# An antibody Fv against a DUF493 protein

The site on this DUF493 domain-containing protein from Spirochaetaceae mixes aromatic and aliphatic side chains with charges and exposed backbone, spread over helix, strand and loop. A binder has to cover the greasy parts without stranding the polar ones. All structures and binding effects here are inferred by computation, and none is observed.

Target: MKQELQFPLIYDLRVIYGGVATEGISKITRLLKDLSIECCNEVIKPGGKPNLSRLAFSITLISKEQMDSLYSNLNSVPGIKWAT

Starting Fv: VH: QVQLQQSGAELVRPGTSVKMSCKAAGYTFTNYDIGWIKQRPGHGLEWIGDIYPGTGAINYNEKFKVKATLTADTSSVTAYMQLSSLTSEDSAIYYCTRVDLATLGYWGQGTLVTVSA VL: DIVMTQSPSSLAMSVGQKVTLSCKSSQSLSIFGGGYNFLAWYQQKPGQSPKMLVYFASTRYSGVPDRFIGSGSGTDFTLTISSVQAEDLADYFCQQTYSPNLTFGAGTKLELK

Folding the sequences together gives this model.
């Protein structure tokens, strides 16, 4: 079945970062700003380790193009081990 | 061009350890995870864990947390995996991969480990 | 862990035939209300390391022939080879990338008659 997306779309972007949490937050919020993606909340989740942070970002996506740009650019941020 | 060159085949005895290598080339080693995959005939593929050489951060599959030890040496641009307390269940081909979000597009050629009495 | 179930386990086909391989996950691999699906397909030829064919369920990896078509969403995914070639003799694996605990299907072996 074909999926139909409705924008704006509010999403909880979840990230595992291979470093300290504040560094990961800084890199990802800069990326979001560079892509003109609105972010209203950054969260450090429990269960991290010294060099393995669990992060979440409340973002608003306004188009499919912006969504595709996000995932293509997340791959180029050093230290992101996983994101969904 | 991205390349991952793995060390040669190992024939080892039960109860011993083995350490294999994965030498990277063609990209910035500290910017990407190196993942490790086990393949036994008839058992498919199993993810062992991954290491981020930029910080040494490691994520293990719980099943392999005691069996495998992942390290990386940025000066030699090489990732390593050590397997301990070897049994016949550890006989397999082990691959290293460069892991990023959407792709595991770069695989080493594999290291065959044979555990024989 | 997310269990990945592939079917059939093996399949024999003639050159030129259409092949459809199934991969099912024990939970949804979708985000954005089904807009993105975190499922990859790999091909492994005898004696070689795996090669990526498809990621995000339906995006063909660079250099992969157009005959390889990924589709599906949620828990049900397919890889279709629209016209099988002799060089397509291989094992095919699906993999979920939705959870950081990466898991693979057991594979489908494609044999040529």
């Amino acid at each position: 079945m074909k999926q139909e997306l409705q924008f704006p779309l509010i999403y909880d972007l979840r990230v595992i970062y291979g470093g300290v949490a504040t560094e990961g937050i800084s890199k990802i919020t800069r990326l979001l700003k560079d892509l003109s993606i609105e972010c209203c909340n950054e969260v450090i989740k429990p269960g991290g380790k010294p060099n393995l942070s669990r992060l979440a970002f409340s973002i608003t996506l306004i188009s499919k193009e912006q969504m595709d740009s996000l995932y293509s650019n997340l791959n180029s941020v050093p230290g992101i081990k996983w994101a969904t | 061009q991205v390349q991952l060159q793995q060390s040669g085949a190992e024939l080892v005895r039960p109860g011993t350890s083995v350490k294999m290598s994965c030498k990277a080339a063609g990209y910035t080693f500290t910017n990407y995870d190196i993942g490790w995959i086990k393949q036994r005939p008839g058992h498919g593929l199993e993810w062992i864990g991954d290491i981020y050489p930029g910080t040494g951060a490691i994520n293990y599959n719980e099943k392999f947390k005691v069996k495998a030890t992942l390290t990386a040496d940025t000066s030699s641009v090489t990732a390593y995996m050590q397997l301990s307390s070897l049994t016949s269940e550890d006989s397999a081909i082990y691959y290293c991969t460069r892991v990023d979000l959407a792709t595991l597009g770069y695989w080493g050629q594999g290291t065959l480990v044979t555990v024989s009495a | 862990d997310i269990v990945m179930t592939q079917s059939p386990s093996s399949l024999a086909m003639s050159v030129g035939q259409k092949v459809t391989l199934s991969c099912k996950s024990s939970q949804s691999l979708s985000i954005f209300g089904g807009g993105y699906n975190f499922l990859a397909w790999y091909q492994q030829k005898p004696g070689q390391s795996p090669k990526m064919l498809v990621y995000f369920a339906s995006t063909r990896y660079s250099g992969v022939p157009d005959r390889f078509i990924g589709s599906g969403s949620g828990t049900d995914f397919t890889l279709t080879i629209s016209s099988v070639q002799a060089e397509d003799l291989a094992d095919y694996f699906c993999q979920q990338t939705y959870s950081p605990n990466l898991t693979f299907g057991a594979g489908t072996k494609l044999e040529l008659k």

Numbering runs sequentially along each chain. Binder residues are marked VH or VL, and each trial mutates the working design, the best so far.

## The VL loops

Trial 1 is VL G34S, at a CDR-L1 glycine that only grazes target Q3. Adding it should make binding much weaker. The variant has no reliable pose; the loop may need a backbone shape that glycine adopts most easily.

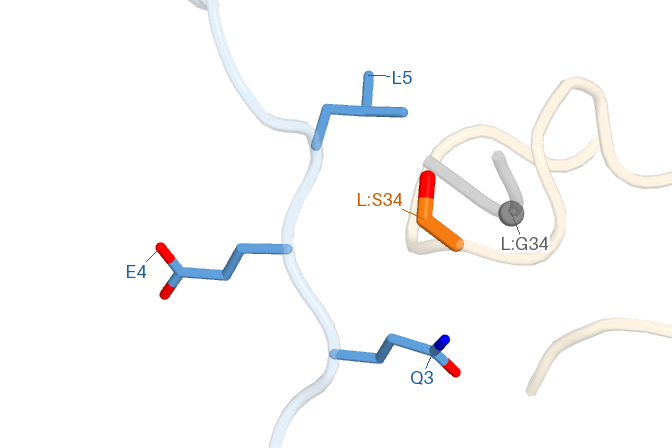
VL G34S near target Q3, E4 and L5, with the old side chain gray, the new one orange and target residues blue. Here and below, any dashes link polar atoms that lie close in one sampled model; a bond that most other predictions lack is treated as absent in the text.

Trial 2 is VL Y98L in CDR-L3. The tyrosine hydrogen-bonds to target R14, lies against T84 and bonds through its backbone to W82. The leucine variant is predicted to engage the target far less tightly than the working design. Its placement is uncertain, but leucine lacks both the flat ring and the hydroxyl, which may explain the loss.

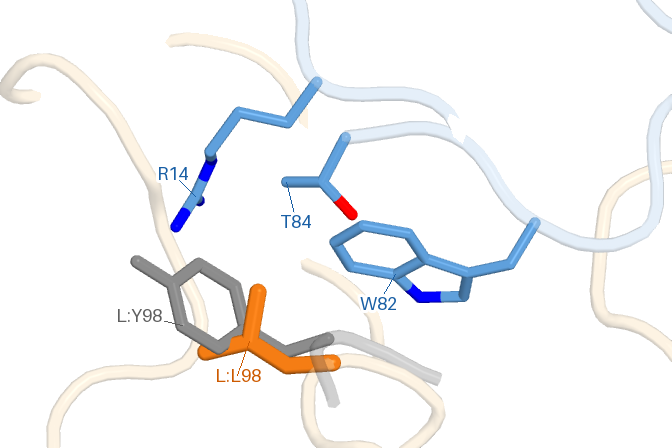
VL Y98L laid onto the earlier pose, with target R14, W82 and T84.

Trial 3, VL Y36N, replaces a CDR-L1 ring that rests on target helix residues M67, D68 and Y71 and hydrogen-bonds to D68. The variant's predicted binding underperforms the working design, and no dependable pose emerges. Asparagine can hydrogen-bond but is probably too short to cover this surface.

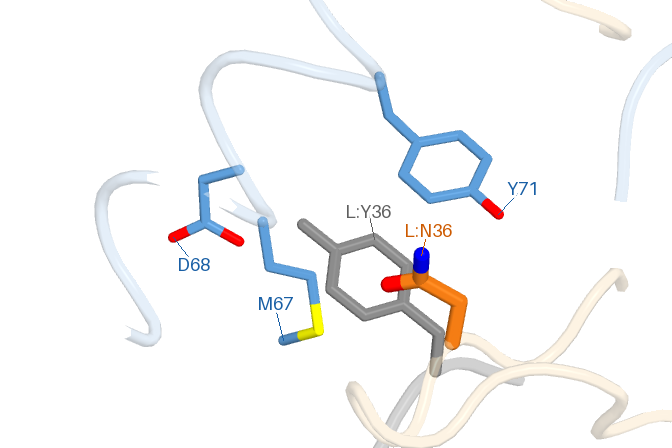
VL Y36N laid onto the earlier pose, with target M67, D68 and Y71.

## The VH loops and the neighboring VL tyrosine

Trial 4 is VH L101G in CDR-H3. The leucine nestles against target N75, W82 and A83, and its backbone bonds to N75. With glycine, the binder ends up binding worse in the model and cannot be placed with confidence. Removing the side chain likely leaves a hydrophobic gap and loosens the loop.

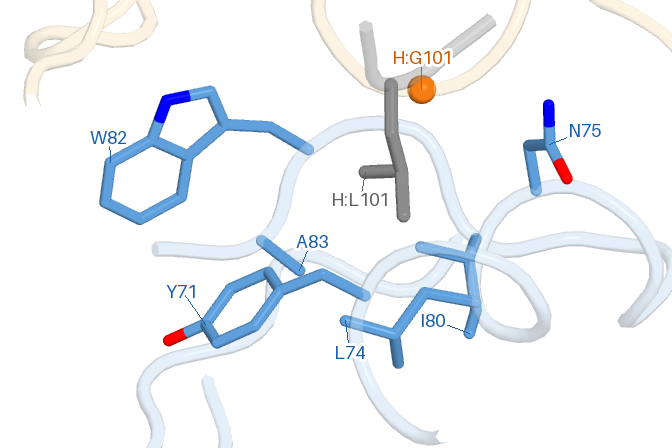
VH L101G with target Y71, L74, N75, I80, W82 and A83.

Trial 5, VH Y52W, alters a CDR-H2 tyrosine that lies over target G18 and G79 and bonds to the G79 backbone. Adding this mutation should weaken binding sharply. The pose is unresolved; the larger indole may not fit so close to the target's main chain.

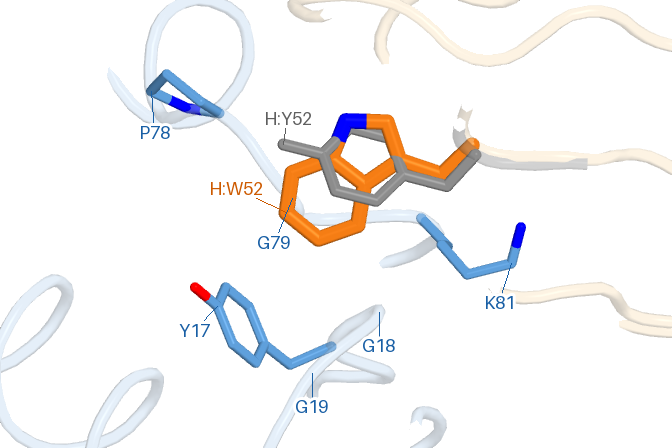
VH Y52W laid onto the earlier pose, with target G18, P78, G79 and K81.

Trial 6 is VL Y36R, again at the tyrosine on target M67, D68 and Y71. The binder bearing it is expected to hold the target far less tightly. Arginine could in principle pair with D68, but no trustworthy pose appears. Together with asparagine, it suggests that polar groups cannot replace the ring's packing.

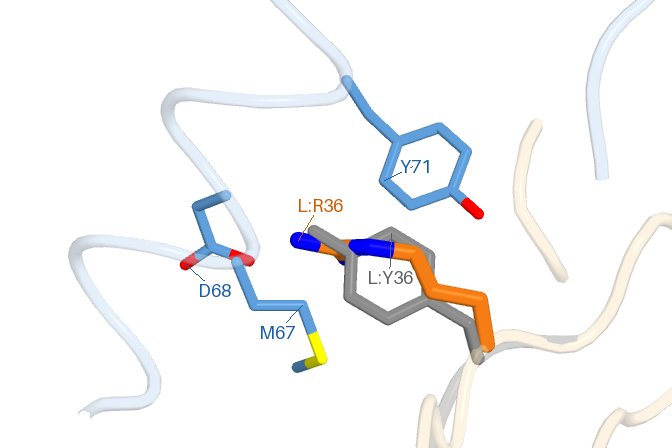
VL Y36R laid onto the earlier pose, with target M67, D68 and Y71.

## CDR-H1 and the end of the target helix

Trial 7 is VH N31F, where asparagine rests against target P78. The variant's computed binding falls far below the working design's. Aromatic rings often stack well on proline, and with no credible pose, contacts cannot explain the result.

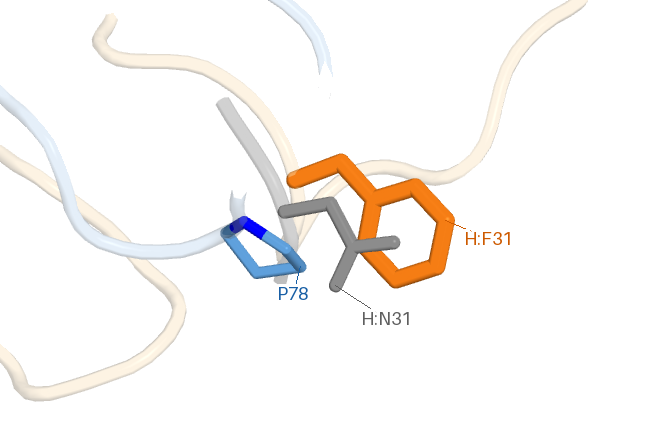
VH N31F laid onto the earlier pose, with target P78.

Trial 8 is VH Y32K, at a tyrosine that just brushes target N75. Here the binder ends up binding better in the prediction. Lysine hydrogen-bonds to both the backbone and side chain of N75, probably because its flexible chain delivers a donor where the rigid ring cannot. Y32K joins the working design.

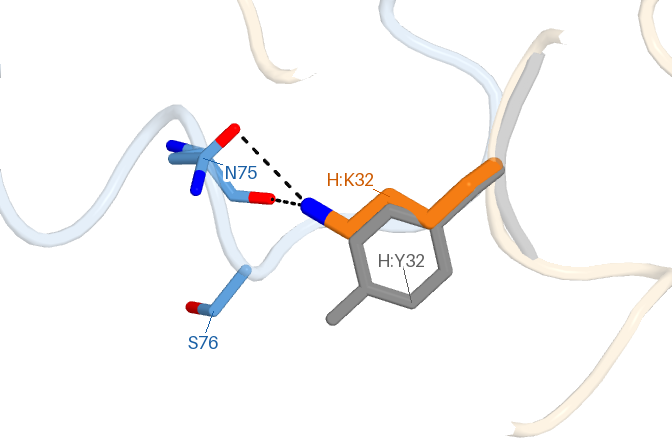
VH Y32K with target N75 and S76.

Trial 9, VH K32T, replaces that lysine and its bonds to target N75. The mutation should make binding weaker. Threonine keeps no steady contact, suggesting that this position needs reach as well as polarity. Lysine stays.

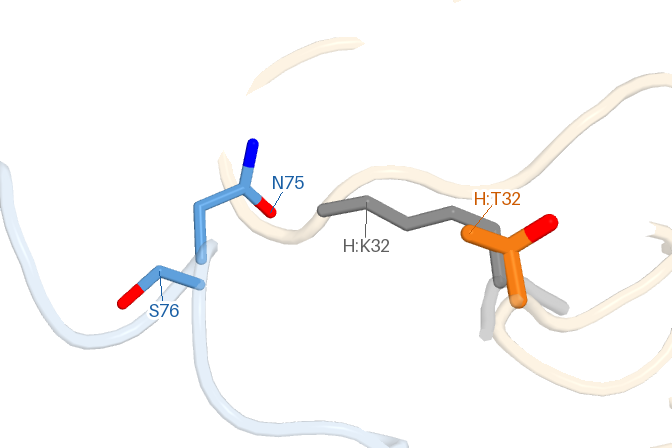
VH K32T with target N75 and S76.

## Around target K81, W82 and Y11

Trial 10 is VH I51T, at a CDR-H2 residue in marginal contact with target K81. The variant is predicted to engage less tightly than the working design. Threonine is just as peripheral, but the backbone bond from VH A57 to K81 disappears. Isoleucine may support the loop's shape.

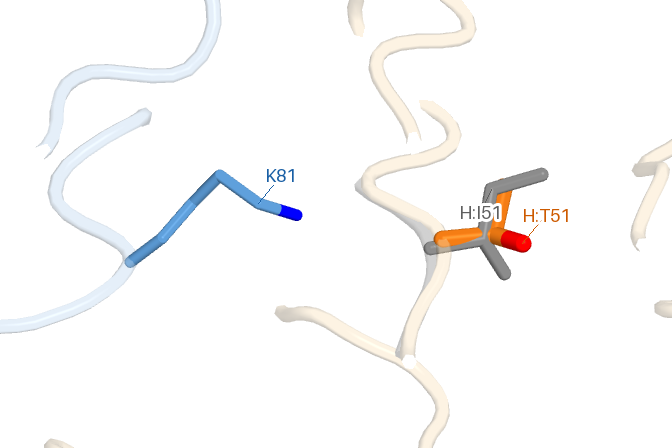
VH I51T with target K81.

Trial 11, VH Y52F, removes the hydroxyl from the ring that covers target G18 and G79 and bonds to the G79 backbone. Predicted binding parallels the working design. Phenylalanine sits on P78 and G79, and VL Y98 gains a backbone bond to target T84. Ring size seems to matter more than the hydroxyl. Tyrosine is retained.

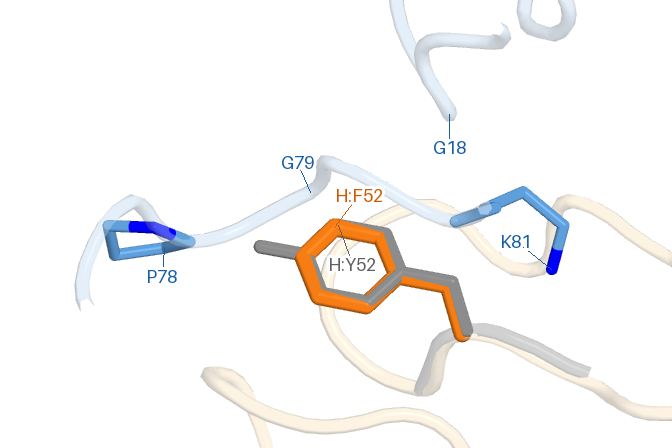
VH Y52F with target G18, P78, G79 and K81.

Trial 12 is VL I31V, shortening a side chain that touches target Y11 and Y71. The modelled binder ends up binding about as well as before. Valine reaches only Y11, and VL Y98 loses its backbone bond to target W82, apparently at little cost. The working design keeps isoleucine.

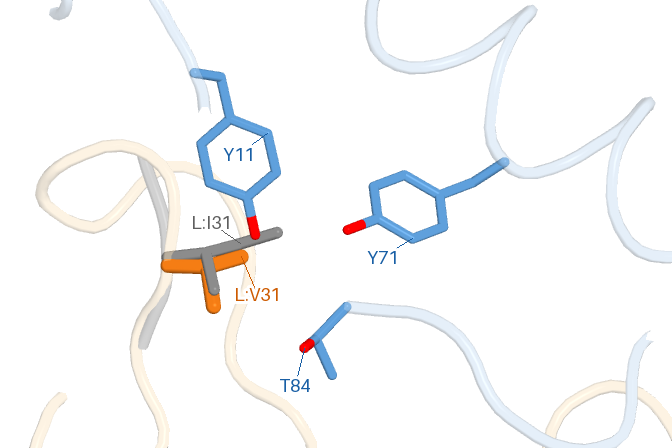
VL I31V with target Y11, Y71 and T84.

Trial 13 is VH I58P, at a CDR-H2 residue that skims target L52 and K81. Adding it should weaken binding. Proline makes no lasting contact, and VH T55 no longer packs against target G18. Its constrained backbone may distort the loop.

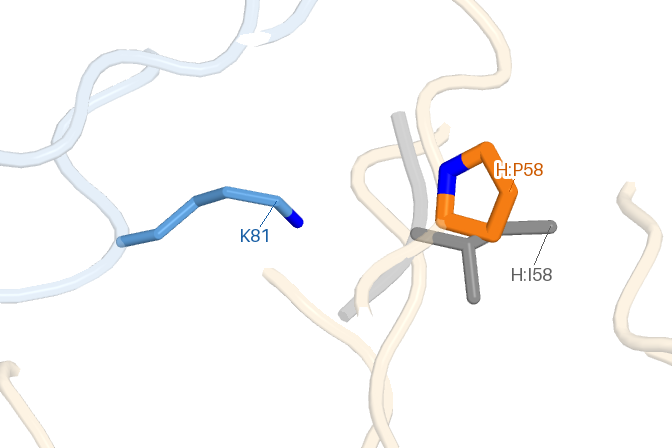
VH I58P with target K81.

Trial 14 is VL S99F, where a CDR-L3 serine lightly touches target W82. The binder bearing it is computed to engage less tightly. Phenylalanine hardly meets W82 either, while VH L101 loses its W82 packing and N75 backbone bond, and VH A57 its bond to target K81. The added bulk probably displaces nearby loops.

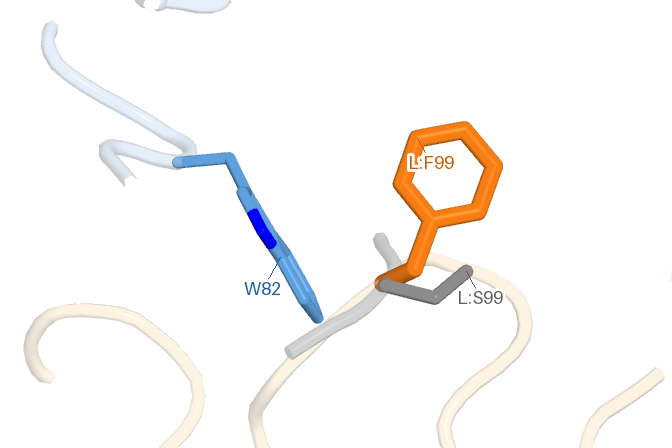
VL S99F with target W82.

## The target's N-terminus, glycine loops and helix face

Trial 15 is VL G35E, at a CDR-L1 glycine with only a glancing contact to target L5. The variant's predicted binding outperforms the working design. Glutamate lies against L5 and K64 and forms a salt bridge with K64, while the VL G33 backbone bonds to that of target Q3. These gains appear to outweigh lost packing of VL I31 on target Y11 and VL F38 on target Y71. G35E is carried forward.

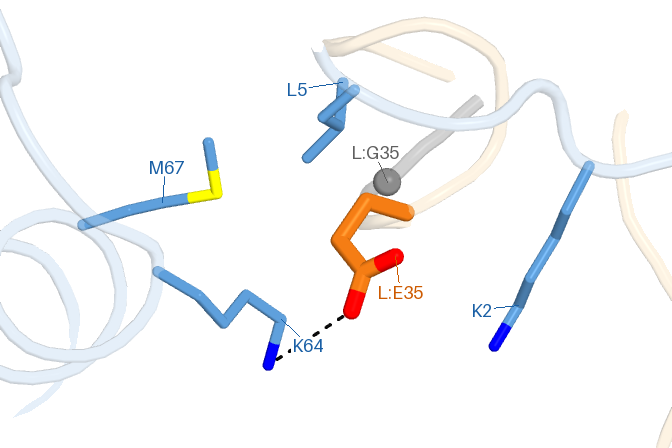
VL G35E with target K2, L5, K64 and M67.

Trial 16 repeats VH Y52F with VL E35 present; the tyrosine still covers target G18 and G79 and bonds to the G79 backbone. Binding is expected to be about the same. Phenylalanine again settles on P78 and G79, which may offset the missing bond. Tyrosine stays.

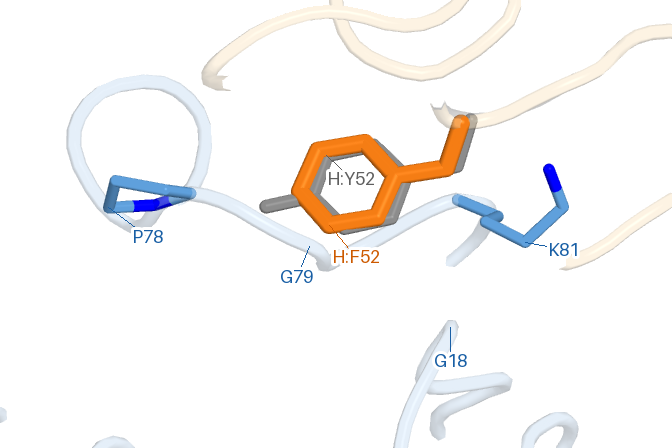
VH Y52F with target G18, P78, G79 and K81.

Trial 17 is VH A102Y, at a CDR-H3 alanine with no steady target contact. This binder is predicted to engage more tightly than the working design. The ring packs against target Y71 and A83, and the tyrosine hydrogen-bonds to the A83 backbone. It likely fills unused space while satisfying a polar group, and it is kept.

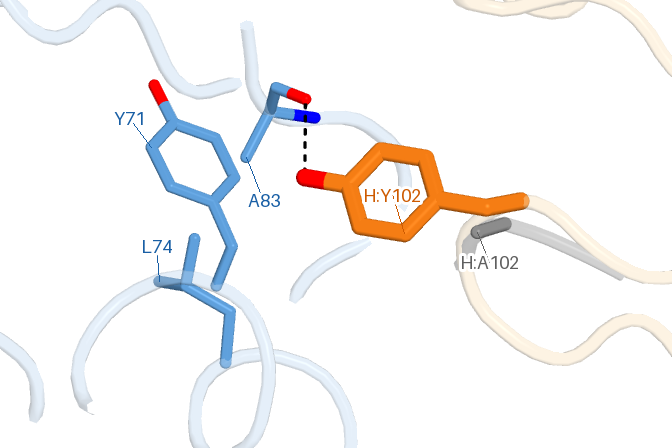
VH A102Y with target Y71, L74 and A83.

## What the target wants

The best design combines VH Y32K, VH A102Y and VL G35E. Its predicted binding is far better than the start's, and its modelled interface is confident.

Final Fv: VH: QVQLQQSGAELVRPGTSVKMSCKAAGYTFTNKDIGWIKQRPGHGLEWIGDIYPGTGAINYNEKFKVKATLTADTSSVTAYMQLSSLTSEDSAIYYCTRVDLYTLGYWGQGTLVTVSA VL: DIVMTQSPSSLAMSVGQKVTLSCKSSQSLSIFGGEYNFLAWYQQKPGQSPKMLVYFASTRYSGVPDRFIGSGSGTDFTLTISSVQAEDLADYFCQQTYSPNLTFGAGTKLELK

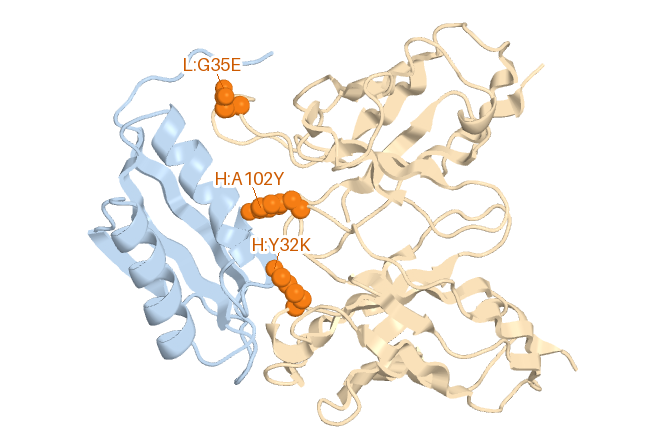
The final complex, with the target pale blue, the binder pale orange and side chains that differ from the start as orange spheres.

The predictions favor aromatic cover around target M67 and Y71, supplied by VL F32, VL Y36 and VH Y102. They also favor leucine at VH 101 beside target W82, tyrosine at VL 98 on target T84, and tyrosine or phenylalanine at VH 52 over target G79. At VL 31, isoleucine and valine serve about equally.

Around this packing, they favor a long donor at VH 32 for target N75 and an acid at VL 35, which pairs with both target K2 and K64 in the final model. VH D33 and D50 form salt bridges with target K81, though no trial tests them.

The predictions argue against swapping VL Y36 for asparagine or arginine, and against large rings at VH 31 and VL 99 or tryptophan at VH 52. They also favor leaving VL G34, VH I51 and VH I58 alone: these scarcely touch the target, but may shape the loops that do.